# Designing a minibinder against a FlgN family protein

A lysine stands on one of the target's helices, offering a positive charge at its tip and a hydrocarbon stem for nonpolar side chains to lean on. The target is a FlgN family protein from Anaerovibrio, possibly a single domain of it, and the binder has 65 residues. Nothing here is measured: every structure and outcome is a computed prediction.

Target sequence: MKDIIDILRQQLVLLRRLLELAKAQQEKLVQTDAEAARKLSAEMEPLMIDIGSLDKRKDEIMAENHIRNLSEWLEDQSNSPDKVVLHTLLIKQDKILQELKDVNSRNMQFLDRHSKFIDYSINVMTQTSAGVTYGTPGDNGGMPVQGRKMFDTGV

Starting binder: MSERERERKALAAELAAAVKLAEKLSEPIDPDSPPETQVKARQVALLAFLLYMIHRQDFGDDDDD

Predicted starting complex, target first:
């Protein structure tokens, strides 16, 4: 039980940092500062990796103890201070995951209002890289021939 | 079908859709692509990650039963 408590505490620290970054990104998207928003997204990635690694360790401990569902298993445990702590951590984790989902979904809505223009630009570049020779040679010289074709060698 | 099982299936469907979209955006992010494109790809990845974590907490380790 204490090993899972330690993992959940570490995950909560990282989830709180992730939420702070998501809230900061919302402010930058409202200000139309896409470069700052990009930097914040890049900072989130290592946190996601670390949370995932901790979750894998939790799964290994659960498997070693034949635990299929942590909440159901915890309900069957004898009352103890550790049971109360673990139950509290599970509630806190669910709450912050839901808040993160809500903040991220709002950030996607802010960005999505402009994403139609970006999707249009990507479609034009894709058509150019499909062999159209009158693409913008100065600007597209690296993308349709040098960049995209070299990376898409499995065609 | 119980209320809990309907919730499980709805969350699993949302997760499957988010994972599928993240896979379409999973090609290495081109650092020269517009910042908005890079942000979108990472927001979709974050959504899939959060849905995975919520599903695991609410319904356990993907009940195979």

That lysine is the target's Lys101. The binder's first helix pairs Glu14 with its charge, while Leu47, Leu50, Leu51 and Ile54 gather around it from the second helix, which supplies the rest of the interface. Each candidate alters the best design so far and is compared with it.

## The start of the second helix

Once arginine 42 is changed to proline, the predicted interaction weakens sharply. Arg42 lies against the target's Ser41 and forms a salt bridge with its Glu45; proline keeps only the Ser41 contact. The likelier problem is the backbone, since proline lacks the amide hydrogen that a helix needs.

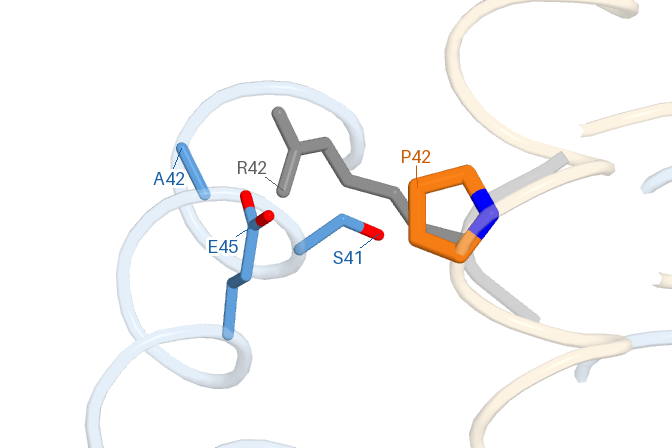
Arginine 42 to proline near the target's Ser41 and Glu45, with the old side chain gray, the new one orange and target residues blue. These views use one predicted model apiece and draw its polar contacts as dashes; the discussion ignores those that don't recur across predictions.

Following proline 35 to valine, glutamate 36 to glycine, threonine 37 to alanine and glutamine 38 to arginine, the target is predicted to be bound far more weakly. The original stretch covers the target's Ala34, Arg38 and Leu111, but the candidate cannot be placed reliably. Glycine may loosen the helix, and the new arginine may repel the target's Arg38, though neither effect is isolated.

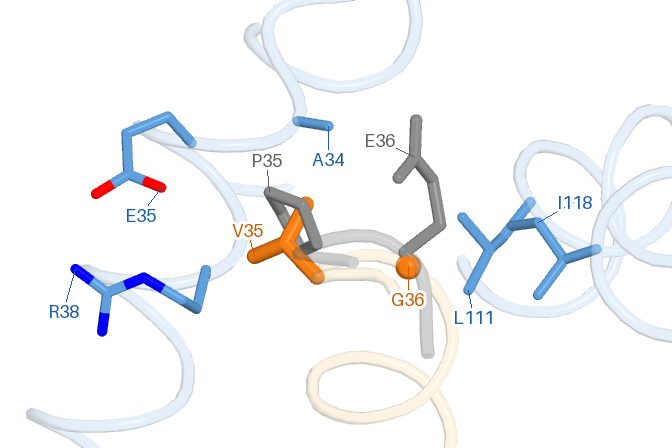
Proline 35 to valine and glutamate 36 to glycine, overlaid on the earlier pose near the target's Ala34, Arg38 and Leu111.

## The middle and far end of the helix

Changing leucine 46 to methionine leaves predicted affinity about the same. Methionine keeps leucine's contacts with the target's Met48 and Asn104 and also reaches Leu18 and Met44. Either nonpolar side chain seems adequate, and leucine stays.

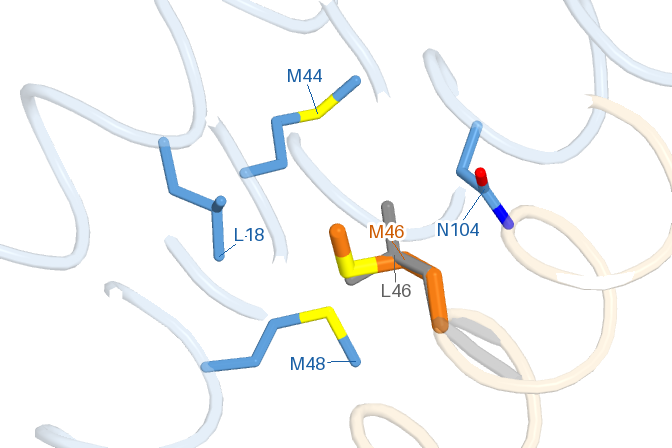
Leucine 46 to methionine among the target's Leu18, Met44, Met48 and Asn104.

With tyrosine 52 changed to alanine, computed affinity holds steady. The ring only grazes the target's Asp55 and Asp59, and alanine makes no lasting contact. Tyrosine is retained, although it apparently contributes little.

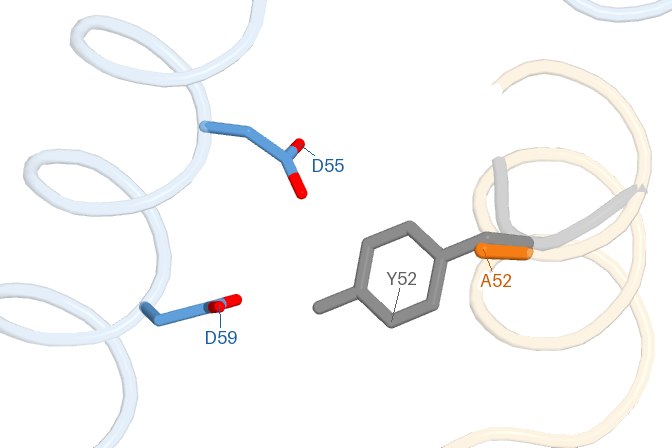
Tyrosine 52 to alanine near the target's Asp55 and Asp59.

Predicted affinity improves after aspartate 58 is changed to arginine. Aspartate puts a negative charge beside the target's Asp94, whereas arginine forms a salt bridge with it and a hydrogen bond to the target's Gln98. Replacing repulsion with attraction plausibly explains the gain, and this becomes the best design so far.

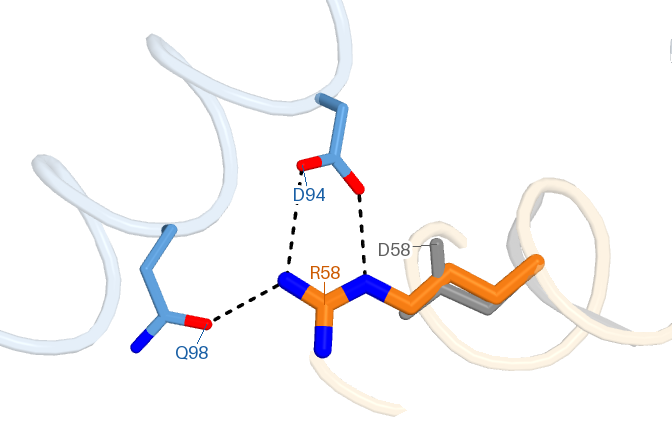
Aspartate 58 to arginine beside the target's Asp94 and Gln98.

## The rim of the interface

With glutamate 23 to valine, valine 39 to tyrosine, lysine 40 to histidine and phenylalanine 59 to tyrosine, the binder is expected to fall far short of the best design so far. Tyr39 loses valine's contact with the target's Ala37, His40 gives up lysine's hold on the target's Leu111 and Asp112, and the binder shifts. Positions 23 and 59 make little or no contact either way. Crowding at 39 and the lost salt bridge at 40 are both plausible causes.

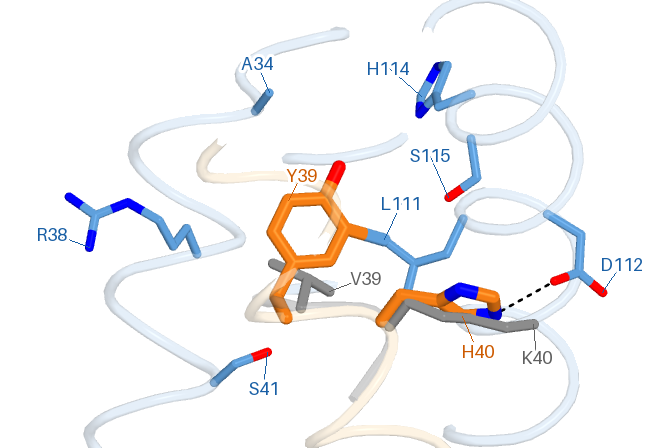
Valine 39 to tyrosine and lysine 40 to histidine near the target's Arg38, Leu111 and Asp112.

Once alanine 45 is changed to methionine, the modelled interaction is essentially unaltered. Both side chains merely brush the target's Met48, so the added length finds little to grip.

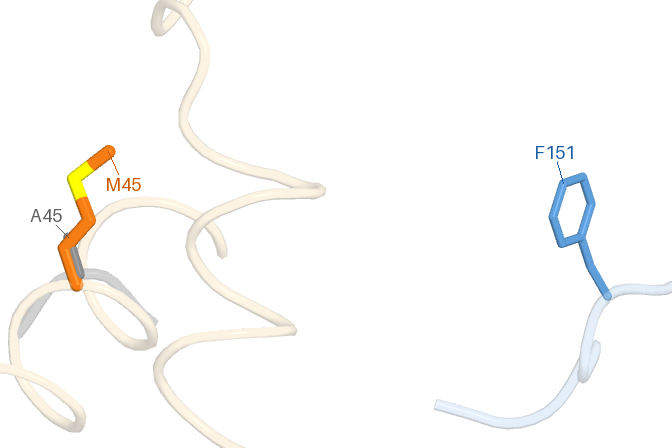
Alanine 45 to methionine, shown with the target's Phe151.

Following alanine 45 to glutamate, predicted binding again matches the best design so far. Glutamate also just skims the target's Met48. Tolerance of both bulk and charge suggests an exposed position, and alanine stays for now.

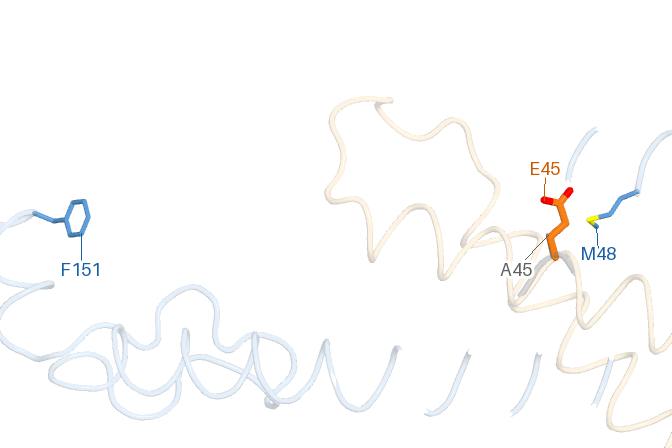
Alanine 45 to glutamate, shown with the target's Met48 and Phe151.

Changing glutamine 38 to leucine preserves the predicted affinity. Each rests against the target's Arg38, so this contact does not seem to need a polar group. Glutamine is kept.

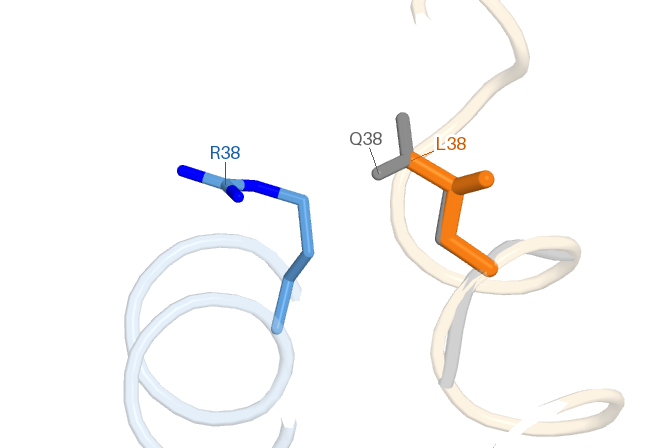
Glutamine 38 to leucine against the target's Arg38.

## Along the central contact face

When arginine 58 is changed to serine, computed affinity falls. Serine hardly reaches the target's Asp94, and both the salt bridge and the hydrogen bond to its Gln98 disappear. Since serine is neutral, arginine appears to offer real attraction beyond relieving repulsion, and it stays.

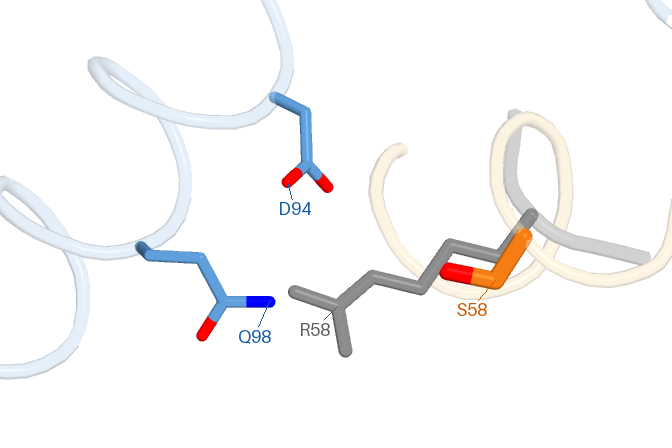
Arginine 58 to serine beside the target's Asp94 and Gln98.

Predicted affinity is reduced after leucine 50 is changed to asparagine. Both sit against the target's Leu100 and Lys101, and asparagine adds hydrogen bonds to the backbone of its Leu97 and Lys101. These probably fail to repay the cost of stripping water from an amide in a greasy spot. Leucine remains.

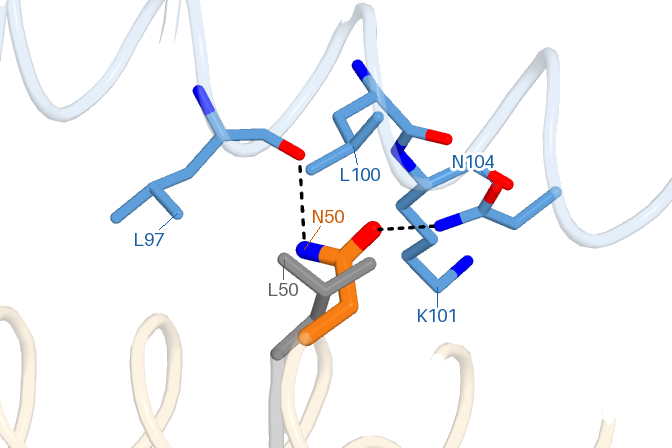
Leucine 50 to asparagine among the target's Leu97, Leu100, Lys101 and Asn104.

With arginine 42 changed to alanine, the binder is expected to track the best design so far closely. Alanine loses the salt bridge to the target's Glu45 and scarcely meets its Ser41. The bridge thus looks dispensable, which supports blaming proline's earlier effect on the backbone. Arginine is retained.

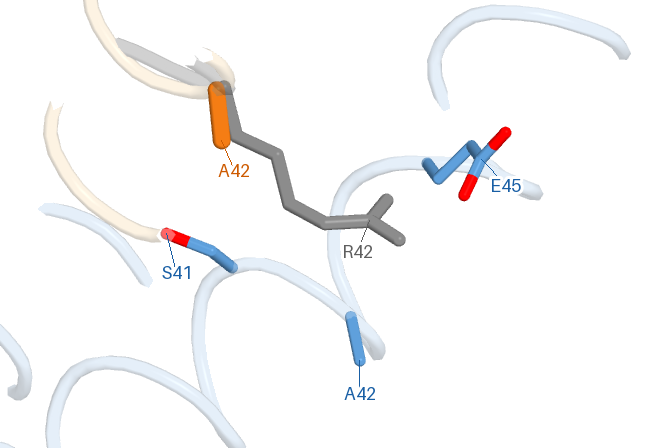
Arginine 42 to alanine near the target's Ser41, Ala42 and Glu45.

## Toward the binder's C-terminus

Once serine 26 to threonine, phenylalanine 49 to tyrosine, arginine 56 to isoleucine and glutamine 57 to leucine are introduced, the predicted interaction weakens. The binder adopts another pose. Ile56 cannot make arginine's salt bridges to the target's Asp55 and Asp59, and Tyr49 keeps the target's Met48 but loses Ile51. Leu57 trades glutamine's contacts with the target's Leu90, Gln93 and Asp94 for Ile51, Asp55 and Leu97, while loop position 26 stays clear. Lost polar anchoring may be responsible, but the changes cannot be separated, and none is kept.

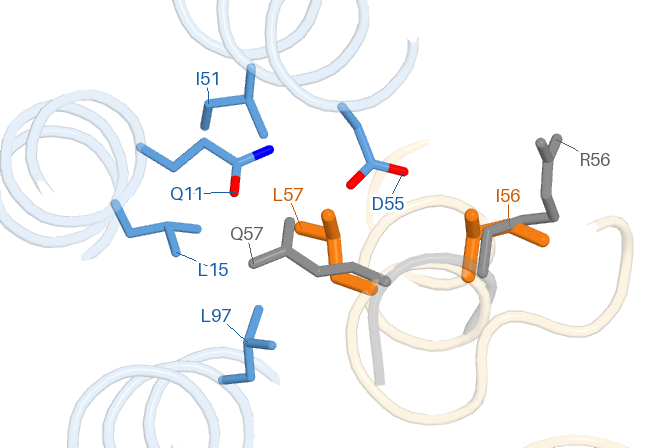
Glutamine 57 to leucine and arginine 56 to isoleucine near the target's Ile51, Asp55 and Leu97, with the old binder overlaid on the new pose.

Following alanine 45 to methionine, methionine 53 to glutamine, histidine 55 to tyrosine and glutamine 57 to asparagine, the target is predicted to be bound more tightly. Gln53 keeps methionine's contact with the target's Leu97 but leaves its Asp55. Asn57 forms a hydrogen bond to the target's Gln93, replacing glutamine's bond to the Leu90 backbone. Position 55 makes no lasting contact, and Met45, which made no difference alone, still only brushes the target's Met48. The contacts do not clearly explain the gain, and all four changes go forward together.

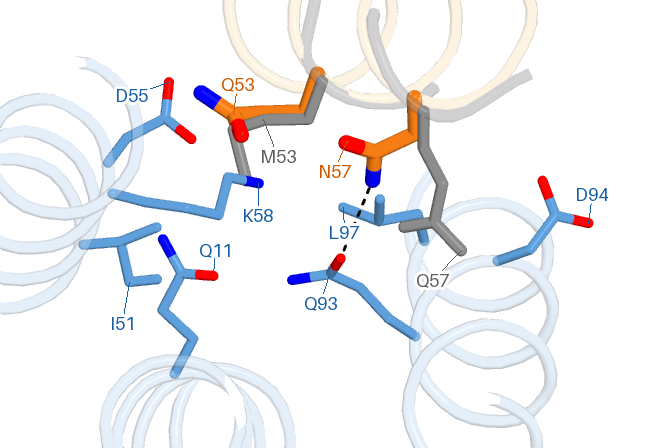
Glutamine 57 to asparagine and methionine 53 to glutamine near the target's Asp55, Gln93 and Leu97.

Changing aspartate 64 to glycine leaves predicted affinity much as it is. Neither residue engages the target steadily from the binder's acidic tail, and aspartate stays.

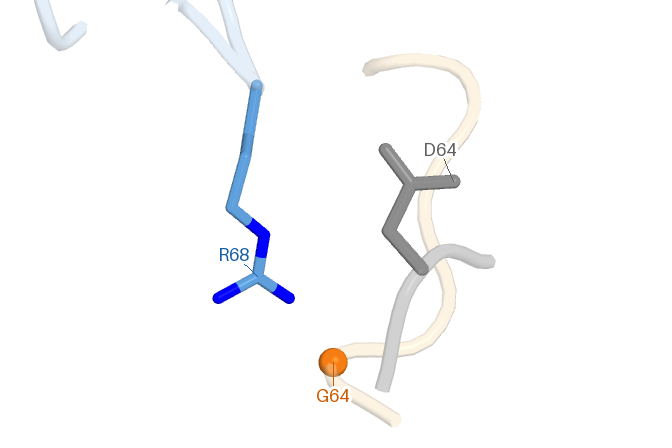
Aspartate 64 to glycine, shown with the target's Arg68.

With arginine 56 changed to lysine, computed affinity holds steady. Lysine preserves the salt bridges to the target's Asp55 and Asp59, suggesting that either positive side chain serves. Arginine is kept.

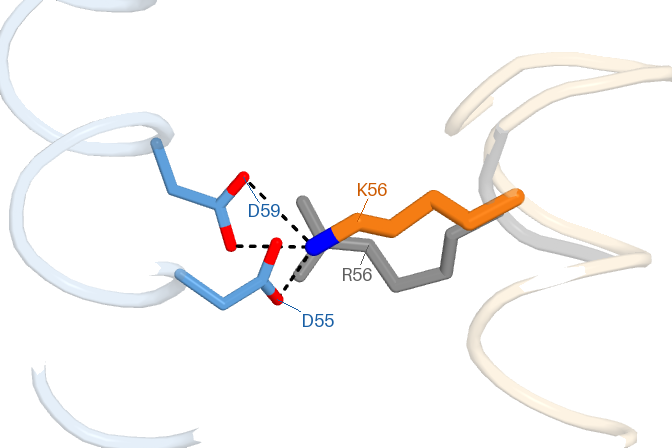
Arginine 56 to lysine facing the target's Asp55 and Asp59.

## What this target wants

The best design overall carries Met45, Gln53, Tyr55, Asn57 and Arg58. It has a confidently modelled interface and is predicted to bind far better than the starting binder.

Final binder: MSERERERKALAAELAAAVKLAEKLSEPIDPDSPPETQVKARQVMLLAFLLYQIYRNRFGDDDDD

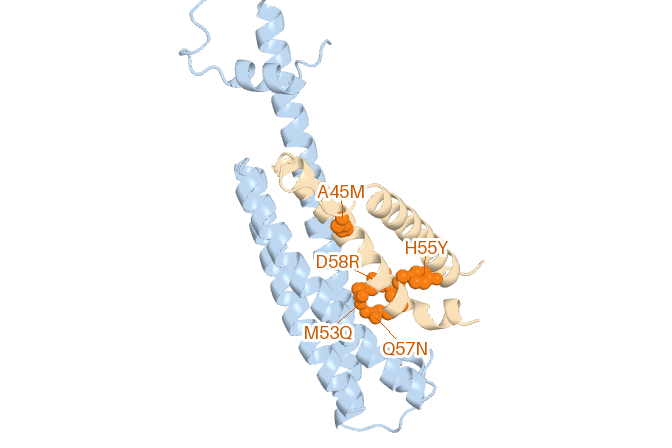
The final complex, with the target pale blue, the binder pale orange and side chains that differ from the start as orange spheres.

The predictions favor an unbroken helix with a nonpolar center. Binder positions 46, 47, 49, 50, 51 and 54 cover the target's Met48, Ile51, Leu97, Leu100, Lys101 and Met108. Leucine is preferred to asparagine at 50, while 46 accepts leucine or methionine. The binder's Glu14 pairs with the target's Lys101, and its Gln43 forms hydrogen bonds around the target's Asn104 and Asn107, though neither is varied here.

At the far end, the predictions favor positive charge: arginine at 58 for the target's Asp94, and arginine or lysine at 56 for its Asp55 and Asp59. Glutamine at 53 and asparagine at 57 have support only as part of a group. Binder positions 38, 45, 52 and 64 tolerate the single changes tried.

The predictions argue against proline at 42, a polar side chain at 50, and aspartate or serine at 58. They also discourage wholesale remodeling of the helix's start, where Pro35, Glu36, Val39 and Lys40 meet the target's Ala34, Arg38, Leu111 and Asp112.